The target was a bacterial endonuclease, or possibly one domain of it.

Target sequence: MNKKFIQLAKDRNLLYRGGFLPYNPTLLEHARNLRKHATPEERKLWKFLKSLPIRVLRQRPIDHYIVDFYIPAQNTVIEIDGGQHFSEVGKQMDSTRTKTLELYDLKVLRYTNLEIISEFDAVCKLLYSEFALDR

Starting binder sequence: MLTQEQLKAEVRKFLKEARKEYPIFRDAKEALKADNIHEVLFMFDNYMDQKGLLDKYNLEDAVEVIIEVLQ

The two are predicted to dock like this:
């Protein structure tokens, strides 16, 4: 078990029991709801991701957050960002979320709803290359 | 809604696949620990979600069936 993650789990009151990153288990029911009520953009990306020969988990609790997509083998999170809040409060919350996820040695990839709607082929090509599936 | 027999069948298929990927599913005593059962449930939901069956069972029934199959 990772020594840094043991300490993070203690400090942040998270479940950490090997194999999976620390998380708040009370989020599991909400995560299930988010899967059932996915946005059109989330469903579009999920359809592509679940076709890949890699494990992808959608609406996965990590720390006190639920991330849109998590790829354990690649230490990667994919977030579909609404891009609607440029307020200073919204920017602070986004920065805190990203900094927290990076404590777990995660790479965070972000795409806007518009990119999923209008540039989806380009997004898929980038992800295919990111996961070394184009070799 | 899936019957209990159908749900058991899906749980058994799920566990067969999960044991290949995650060591915690290879030891029933370890999988049944309270903290690990949350992870088992999440991964089972993910498995069923990929099959389009997420709306066909409730979480309470899944817990009962998973515990039964692991014992």

All structures and binding outcomes here were predictions about the interface and its quality, untested by experiment.

## Variant 1: Y22G

Y22G removed the ring of Tyr22, a binder loop residue that rested against target Phe20. Predicted affinity was essentially unchanged from the starting design, which remained the reference. Glycine made no steady contact with the target, so this aromatic pairing appeared dispensable.

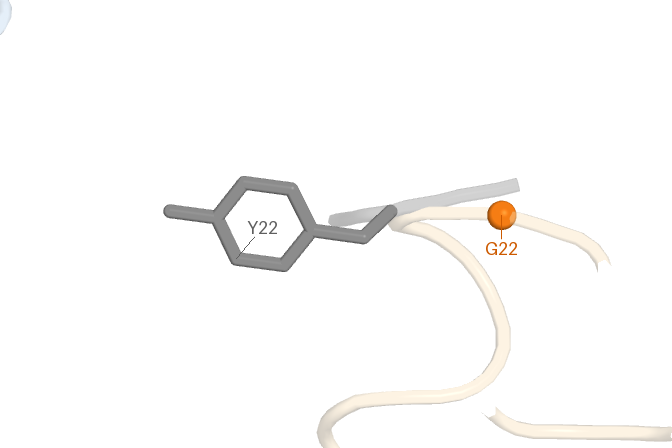
Y22G, with the old binder overlaid on the new pose and no target residue near enough to draw; close-ups show old side chains in gray, new ones in orange and target residues in blue. Only one of the repeated predictions is pictured each time, with dashes for its possible hydrogen bonds; only those that persist from model to model count as bonds in the text.

## Variant 2: D49H

In binder helix 3, D49H replaced an aspartate that formed a salt bridge with target Arg58. Predicted affinity fell sharply, and the swap was dropped. The binder could no longer be placed reliably on the target. Histidine is larger and mostly neutral, so it probably could not supply the charge pairing that aspartate offered the arginine.

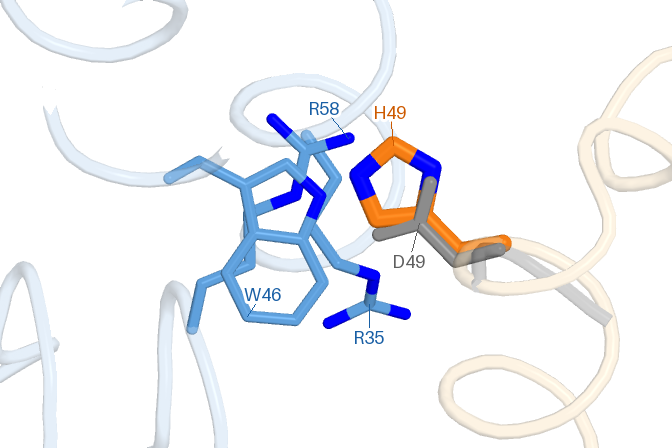
D49H overlaid on the reference pose, with target Arg35, Trp46 and Arg58.

## Variant 3: E39R

E39R reversed a charge in helix 3, where binder Glu39 lay against target Phe20, hydrogen-bonded to Tyr23 and formed a salt bridge with Arg60. The predicted effect was strongly negative, and the reference stood. No dependable pose emerged. A long, positive side chain would likely be repelled by target Arg60 and nearby Arg17.

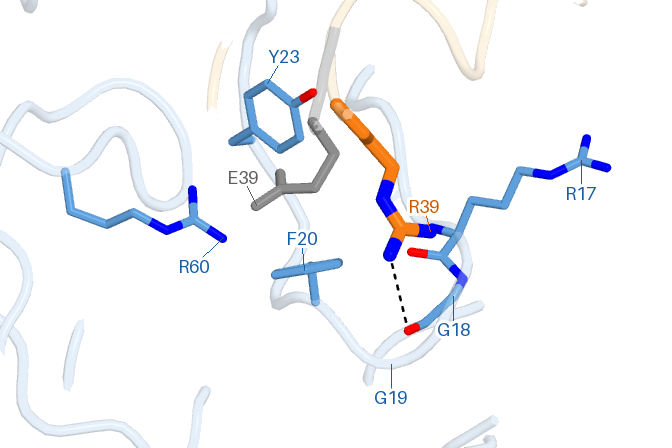
E39R with target Arg17, Phe20, Tyr23 and Arg60.

## Variant 4: D45F

Binder Asp45, in helix 3, packed against target Arg32 and formed salt bridges with both Arg32 and Arg35. Replacing it through D45F was predicted to weaken binding greatly, so aspartate stayed. The binder's placement became uncertain, plausibly because a bulky, uncharged ring left the two arginines without their acidic partner.

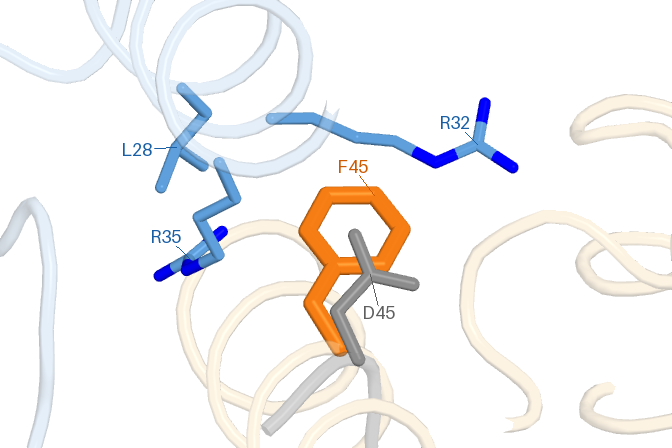
D45F with target Leu28, Arg32 and Arg35.

## Variant 5: E39Y

E39Y put an aromatic ring in place of the helix 3 glutamate that touched target Phe20, Tyr23 and Arg60. Predicted affinity fell, and the swap was not kept.

Tyrosine packed against target Leu15, Arg17, Phe20 and Tyr23 and hydrogen-bonded to the Arg17 backbone. However, the bridge to Arg60 was gone, binder Asp45 lost its bridge to target Arg35, and binder Met43 left target Leu57. The added packing apparently did not repay those losses.

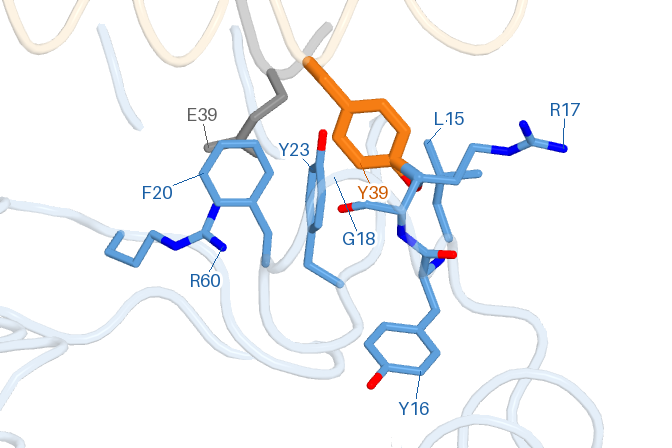
E39Y with target Leu15, Arg17, Phe20, Tyr23 and Arg60.

## Variant 6: I24M/H38I/D45Q/Y57Q

This variant combined I24M/H38I/D45Q/Y57Q. In the binder's loops, Ile24 only grazed target Phe20, and Tyr57 grazed target Arg32. In helix 3, His38 lay against target Pro25 and Leu28, while Asp45 paired with target Arg32 and Arg35.

Predicted affinity fell steeply, and the set was discarded. There was no trustworthy pose to inspect. Losing the Asp45 charge was a plausible cause, consistent with D45F, but no swap was isolated.

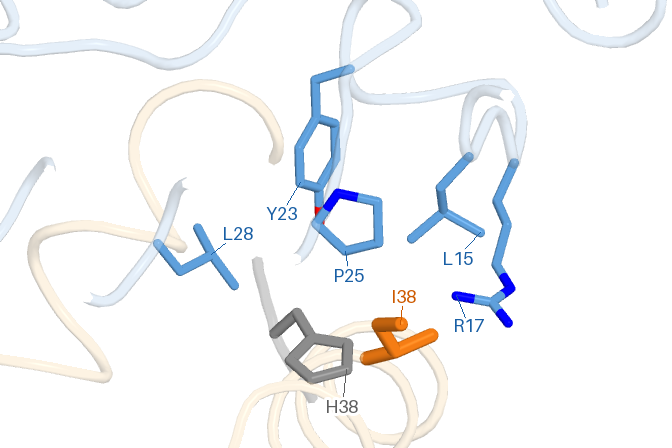
H38I with target Leu15, Arg17, Tyr23, Pro25 and Leu28.

## Variant 7: N36G/E39V/N46E/Q50E

The swaps N36G/E39V/N46E/Q50E all lay in helix 3. Binder Asn36 had brushed target Arg17, and Glu39 had engaged target Phe20, Tyr23 and Arg60. Binder Asn46 and Gln50 had rested on target Leu57 and Trp46, respectively. Together the swaps were predicted to strengthen binding, and this variant became the reference.

Gly36 still only brushed target Arg17, while Val39 packed against target Arg17 and Phe20. Glu46 and Glu50 both touched target Leu57 and formed salt bridges with target Arg60 and Arg55, respectively. Among other shifts, binder Leu41 reached target Leu28, and binder Glu21 lost its bridge to Arg55. Both arginines had thus changed acidic partners, which may have freed position 39 to be nonpolar, though the gain could be credited only to the set.

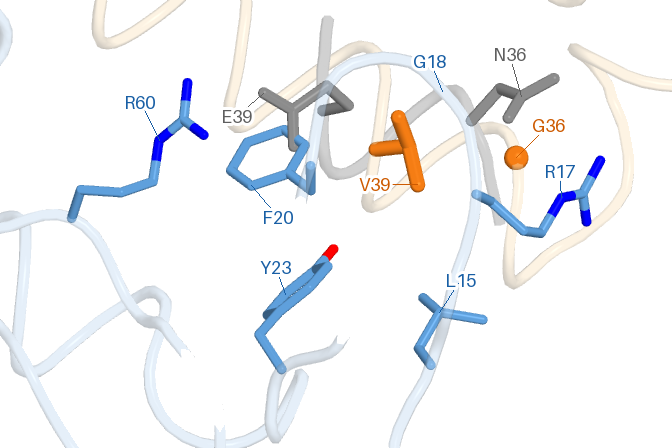
E39V and N36G with target Leu15, Arg17, Phe20, Tyr23 and Arg60.

## Variant 8: L59N

In binder helix 4, L59N exchanged a leucine lying against target Arg32 for a polar residue of similar size. The predicted effect was about neutral, and leucine was retained. Asparagine kept the Arg32 contact, while binder Leu41 moved from target Leu28 to Arg32 and binder Leu54 lost a backbone hydrogen bond to Arg32. Position 59 did not seem to require a hydrophobic side chain.

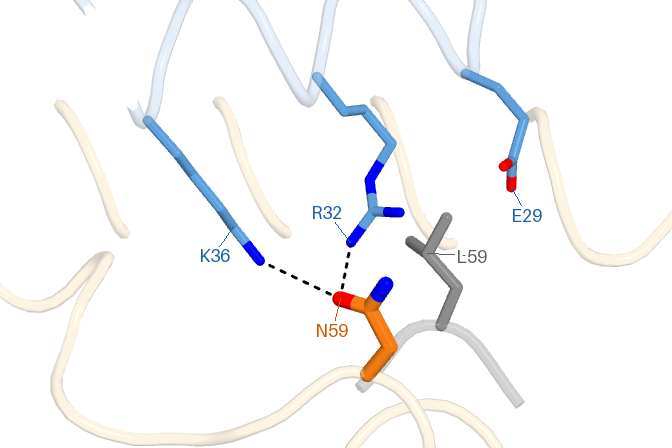
L59N with target Glu29, Arg32 and Lys36.

## Variant 9: H38E

H38E added an acid to helix 3 at binder His38, which had no steady target contact in this reference. Predicted affinity fell a long way, and the swap was rejected.

The pose shifted, with Glu38 only skimming target Tyr23 and Leu28. Binder Leu41, Asp49 and Leu54 lost packing against target Leu28, Arg35 and Arg32, respectively, although binder Asp45 gained some against Arg35. A charge may have been poorly suited to this largely nonpolar patch, but the residue's own contacts did not explain so large a loss.

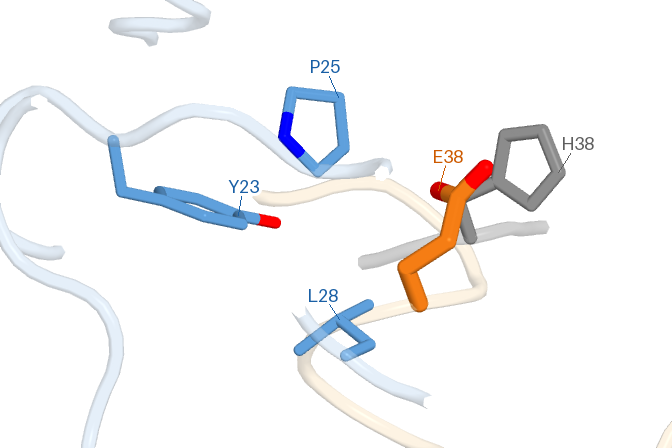
H38E with target Tyr23, Pro25 and Leu28.

## Variant 10: G36Q

G36Q gave a side chain to the helix 3 glycine that scarcely reached target Arg17. It was predicted to weaken binding, so glycine stayed.

Gln36 hydrogen-bonded to Arg17, and some packing appeared elsewhere, but binder Ile24, Leu41 and Asp49 lost packing against target Arg17, Leu28 and Arg35, respectively. Accommodating the glutamine may have cost more than its hydrogen bond returned.

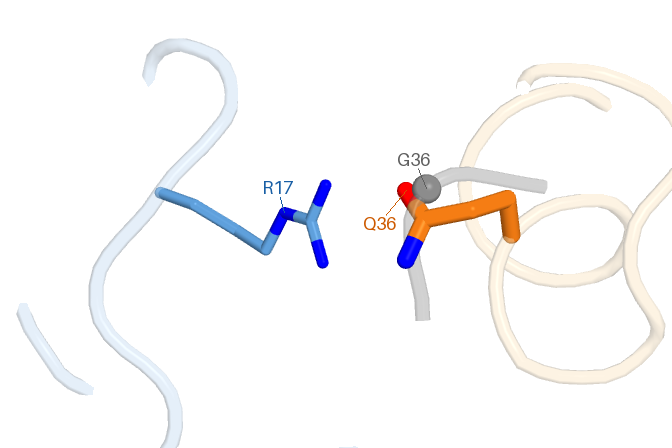
G36Q with target Arg17.

## Variant 11: M43N

Binder Met43 lay against target Phe20, and M43N made this helix 3 residue shorter and polar. Predicted affinity rose, and the swap was carried into a new reference.

Asn43 still touched Phe20, and binder Tyr22 and Phe25 now joined it there. Binder Phe42 left that ring, Tyr22 left target Gly19, and Glu50 left target Leu57. The smaller side chain perhaps made room for the binder's loop to settle around Phe20.

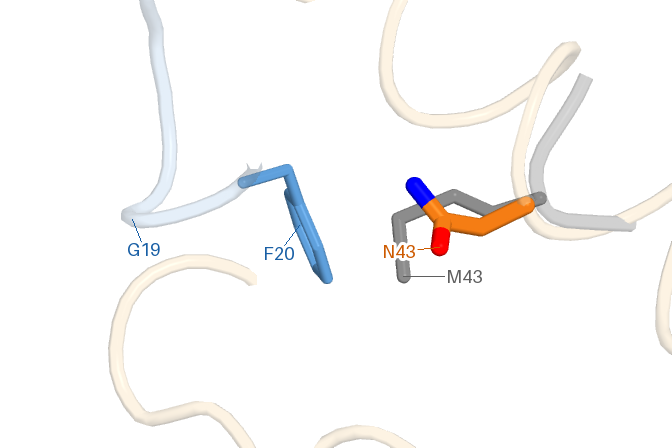
M43N with target Gly19 and Phe20.

## Variant 12: H38R

H38R replaced the helix 3 histidine, which in the updated reference packed against target Tyr23, Pro25 and Leu28 and hydrogen-bonded to Tyr23 and the Pro25 backbone. The predicted effect was negative, and histidine was kept.

Arginine retained only the Pro25 packing, although binder Asp45 gained a salt bridge with target Arg35. A compact ring able to hydrogen-bond probably fitted this site better than a long, charged chain.

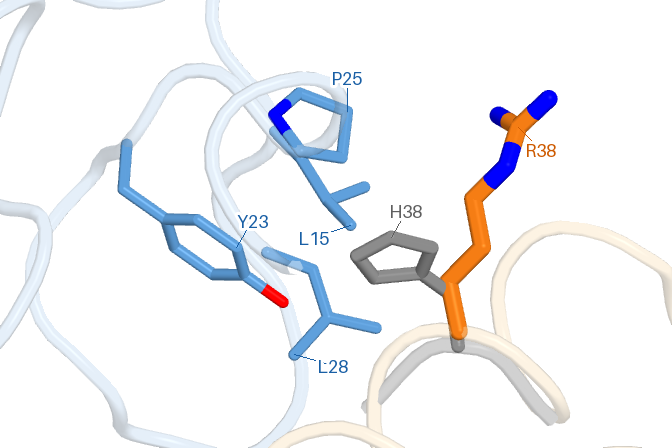
H38R with target Leu15, Tyr23, Pro25 and Leu28.

## Variant 13: F42Q/E46D/D49V/N58L

F42Q/E46D/D49V/N58L altered helix 3 and the following loop. Binder Phe42 had packed against target Tyr23, Arg60 and Pro61. Glu46 had formed salt bridges with target Arg35 and Arg60 and touched Leu57. Binder Asp49 had paired with target Arg58 and leaned on Arg35, while the loop's Asn58 just reached target Arg32.

The combination was predicted to weaken binding severely and was set aside. It gave no reliable pose. Removing the Asp49 charge echoed D49H, but a shorter acid at 46 or a polar residue at 42 could also have contributed.

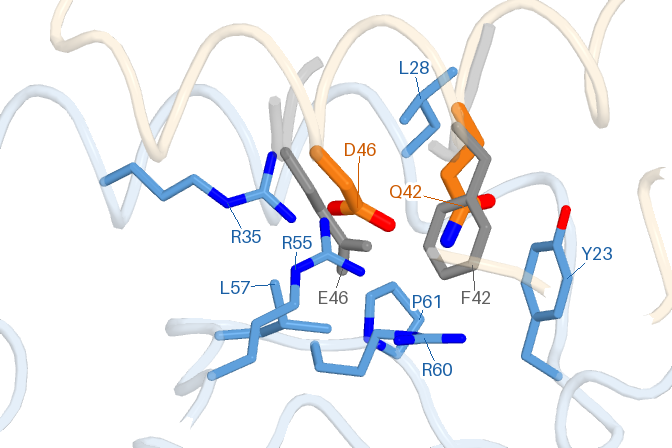
F42Q and E46D overlaid on the reference pose, with target Tyr23, Arg35, Leu57, Arg60 and Pro61.

## Variant 14: L59W

L59W enlarged the helix 4 leucine, which by now sat against target Leu28, Glu29 and Arg32. Predicted affinity fell heavily, leaving the reference in place.

Tryptophan touched Glu29 and Arg32 but not Leu28. Farther away, binder Phe25 left target Phe20, and binder Glu30 lost its salt bridge and backbone hydrogen bond to target Arg17. Since asparagine had been tolerated, bulk was the likelier problem, perhaps loosening the opposite edge of the interface.

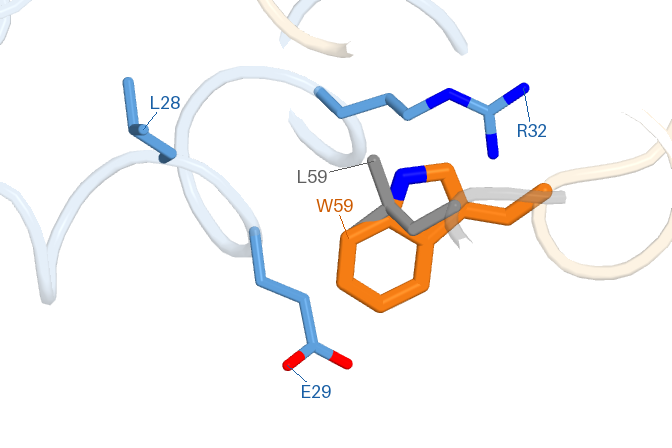
L59W with target Leu28, Glu29 and Arg32.

## Variant 15: F42M

F42M substituted a flexible, nonpolar chain for the helix 3 ring that contacted target Tyr23, Arg60 and Pro61. The predicted effect was positive, and this variant took over as the reference.

Met42 kept those partners and added target Leu28, while binder Val39 reached target Leu15. Methionine probably followed the shape of this surface more closely than the rigid ring had.

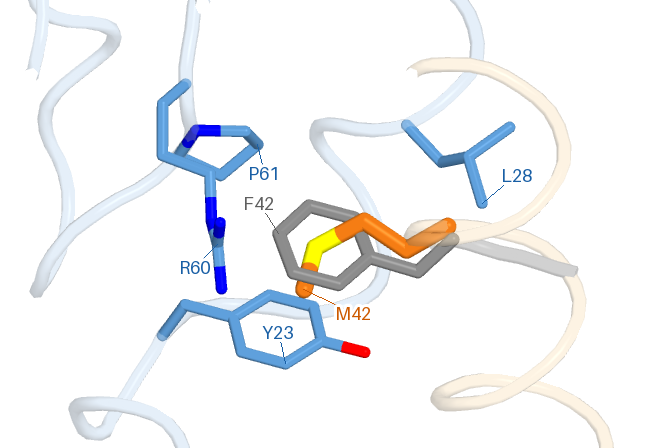
F42M with target Tyr23, Leu28, Arg60 and Pro61.

## Variant 16: Y22K

Y22K placed a lysine in the binder loop where tyrosine rested on target Phe20. Predicted affinity held about level, and the reference did not change. Lysine also lay against Phe20 and added a hydrogen bond to the backbone of target Gly19. Together with Y22G, this suggested that little depended on this side chain.

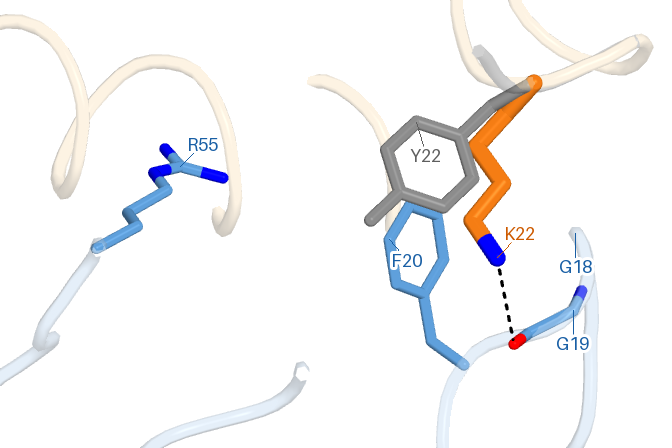
Y22K with target Gly18, Gly19, Phe20 and Arg55.

## The resulting design and the target's preferences

The best design was variant 15, carrying N36G/E39V/F42M/M43N/N46E/Q50E, all in helix 3. Its predicted affinity was far above that of the start, and its interface was modelled with confidence.

Final binder sequence: MLTQEQLKAEVRKFLKEARKEYPIFRDAKEALKADGIHVVLMNFDEYMDEKGLLDKYNLEDAVEVIIEVLQ

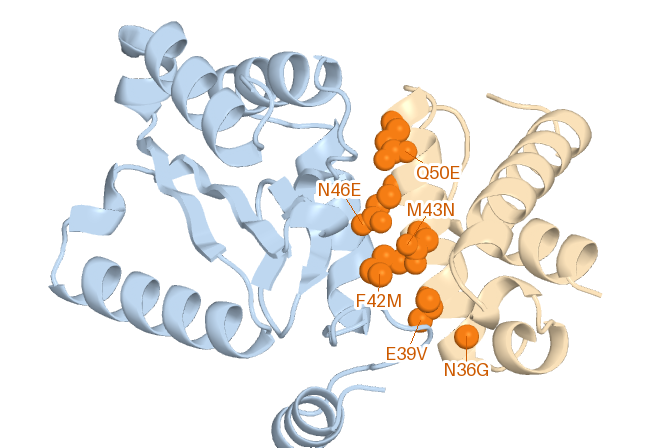
The whole final complex, with the target in pale blue, the binder in pale orange and side chains that differ from the start as orange spheres.

The predictions favored a row of acids along helix 3 facing the target's arginines. Binder Asp45 paired with target Arg32, Glu46 with Arg35 and Arg60, Asp49 with Arg58, and Glu50 with Arg55. Single swaps supported keeping Asp45 and Asp49, whereas the two glutamates arrived only as part of a group.

Beside that row, the predictions favored modestly sized or flexible side chains. Binder His38 offered packing and hydrogen bonds at target Tyr23 and Pro25, and nonpolar Met42 fitted among target Tyr23, Leu28, Arg60 and Pro61. Binder Val39 and Asn43 met target Phe20, and glycine was preferred to glutamine at 36. At the edges, binder Glu30 held target Arg17, position 59 accepted leucine or asparagine, and position 22 tolerated very different residues.

The predictions disfavored removing the acids at 45 or 49, placing arginine or tyrosine at 39, putting glutamate or arginine at 38, and crowding 59 with tryptophan. New local contacts did not by themselves raise predicted affinity, so each swap was best judged by what happened across the whole interface.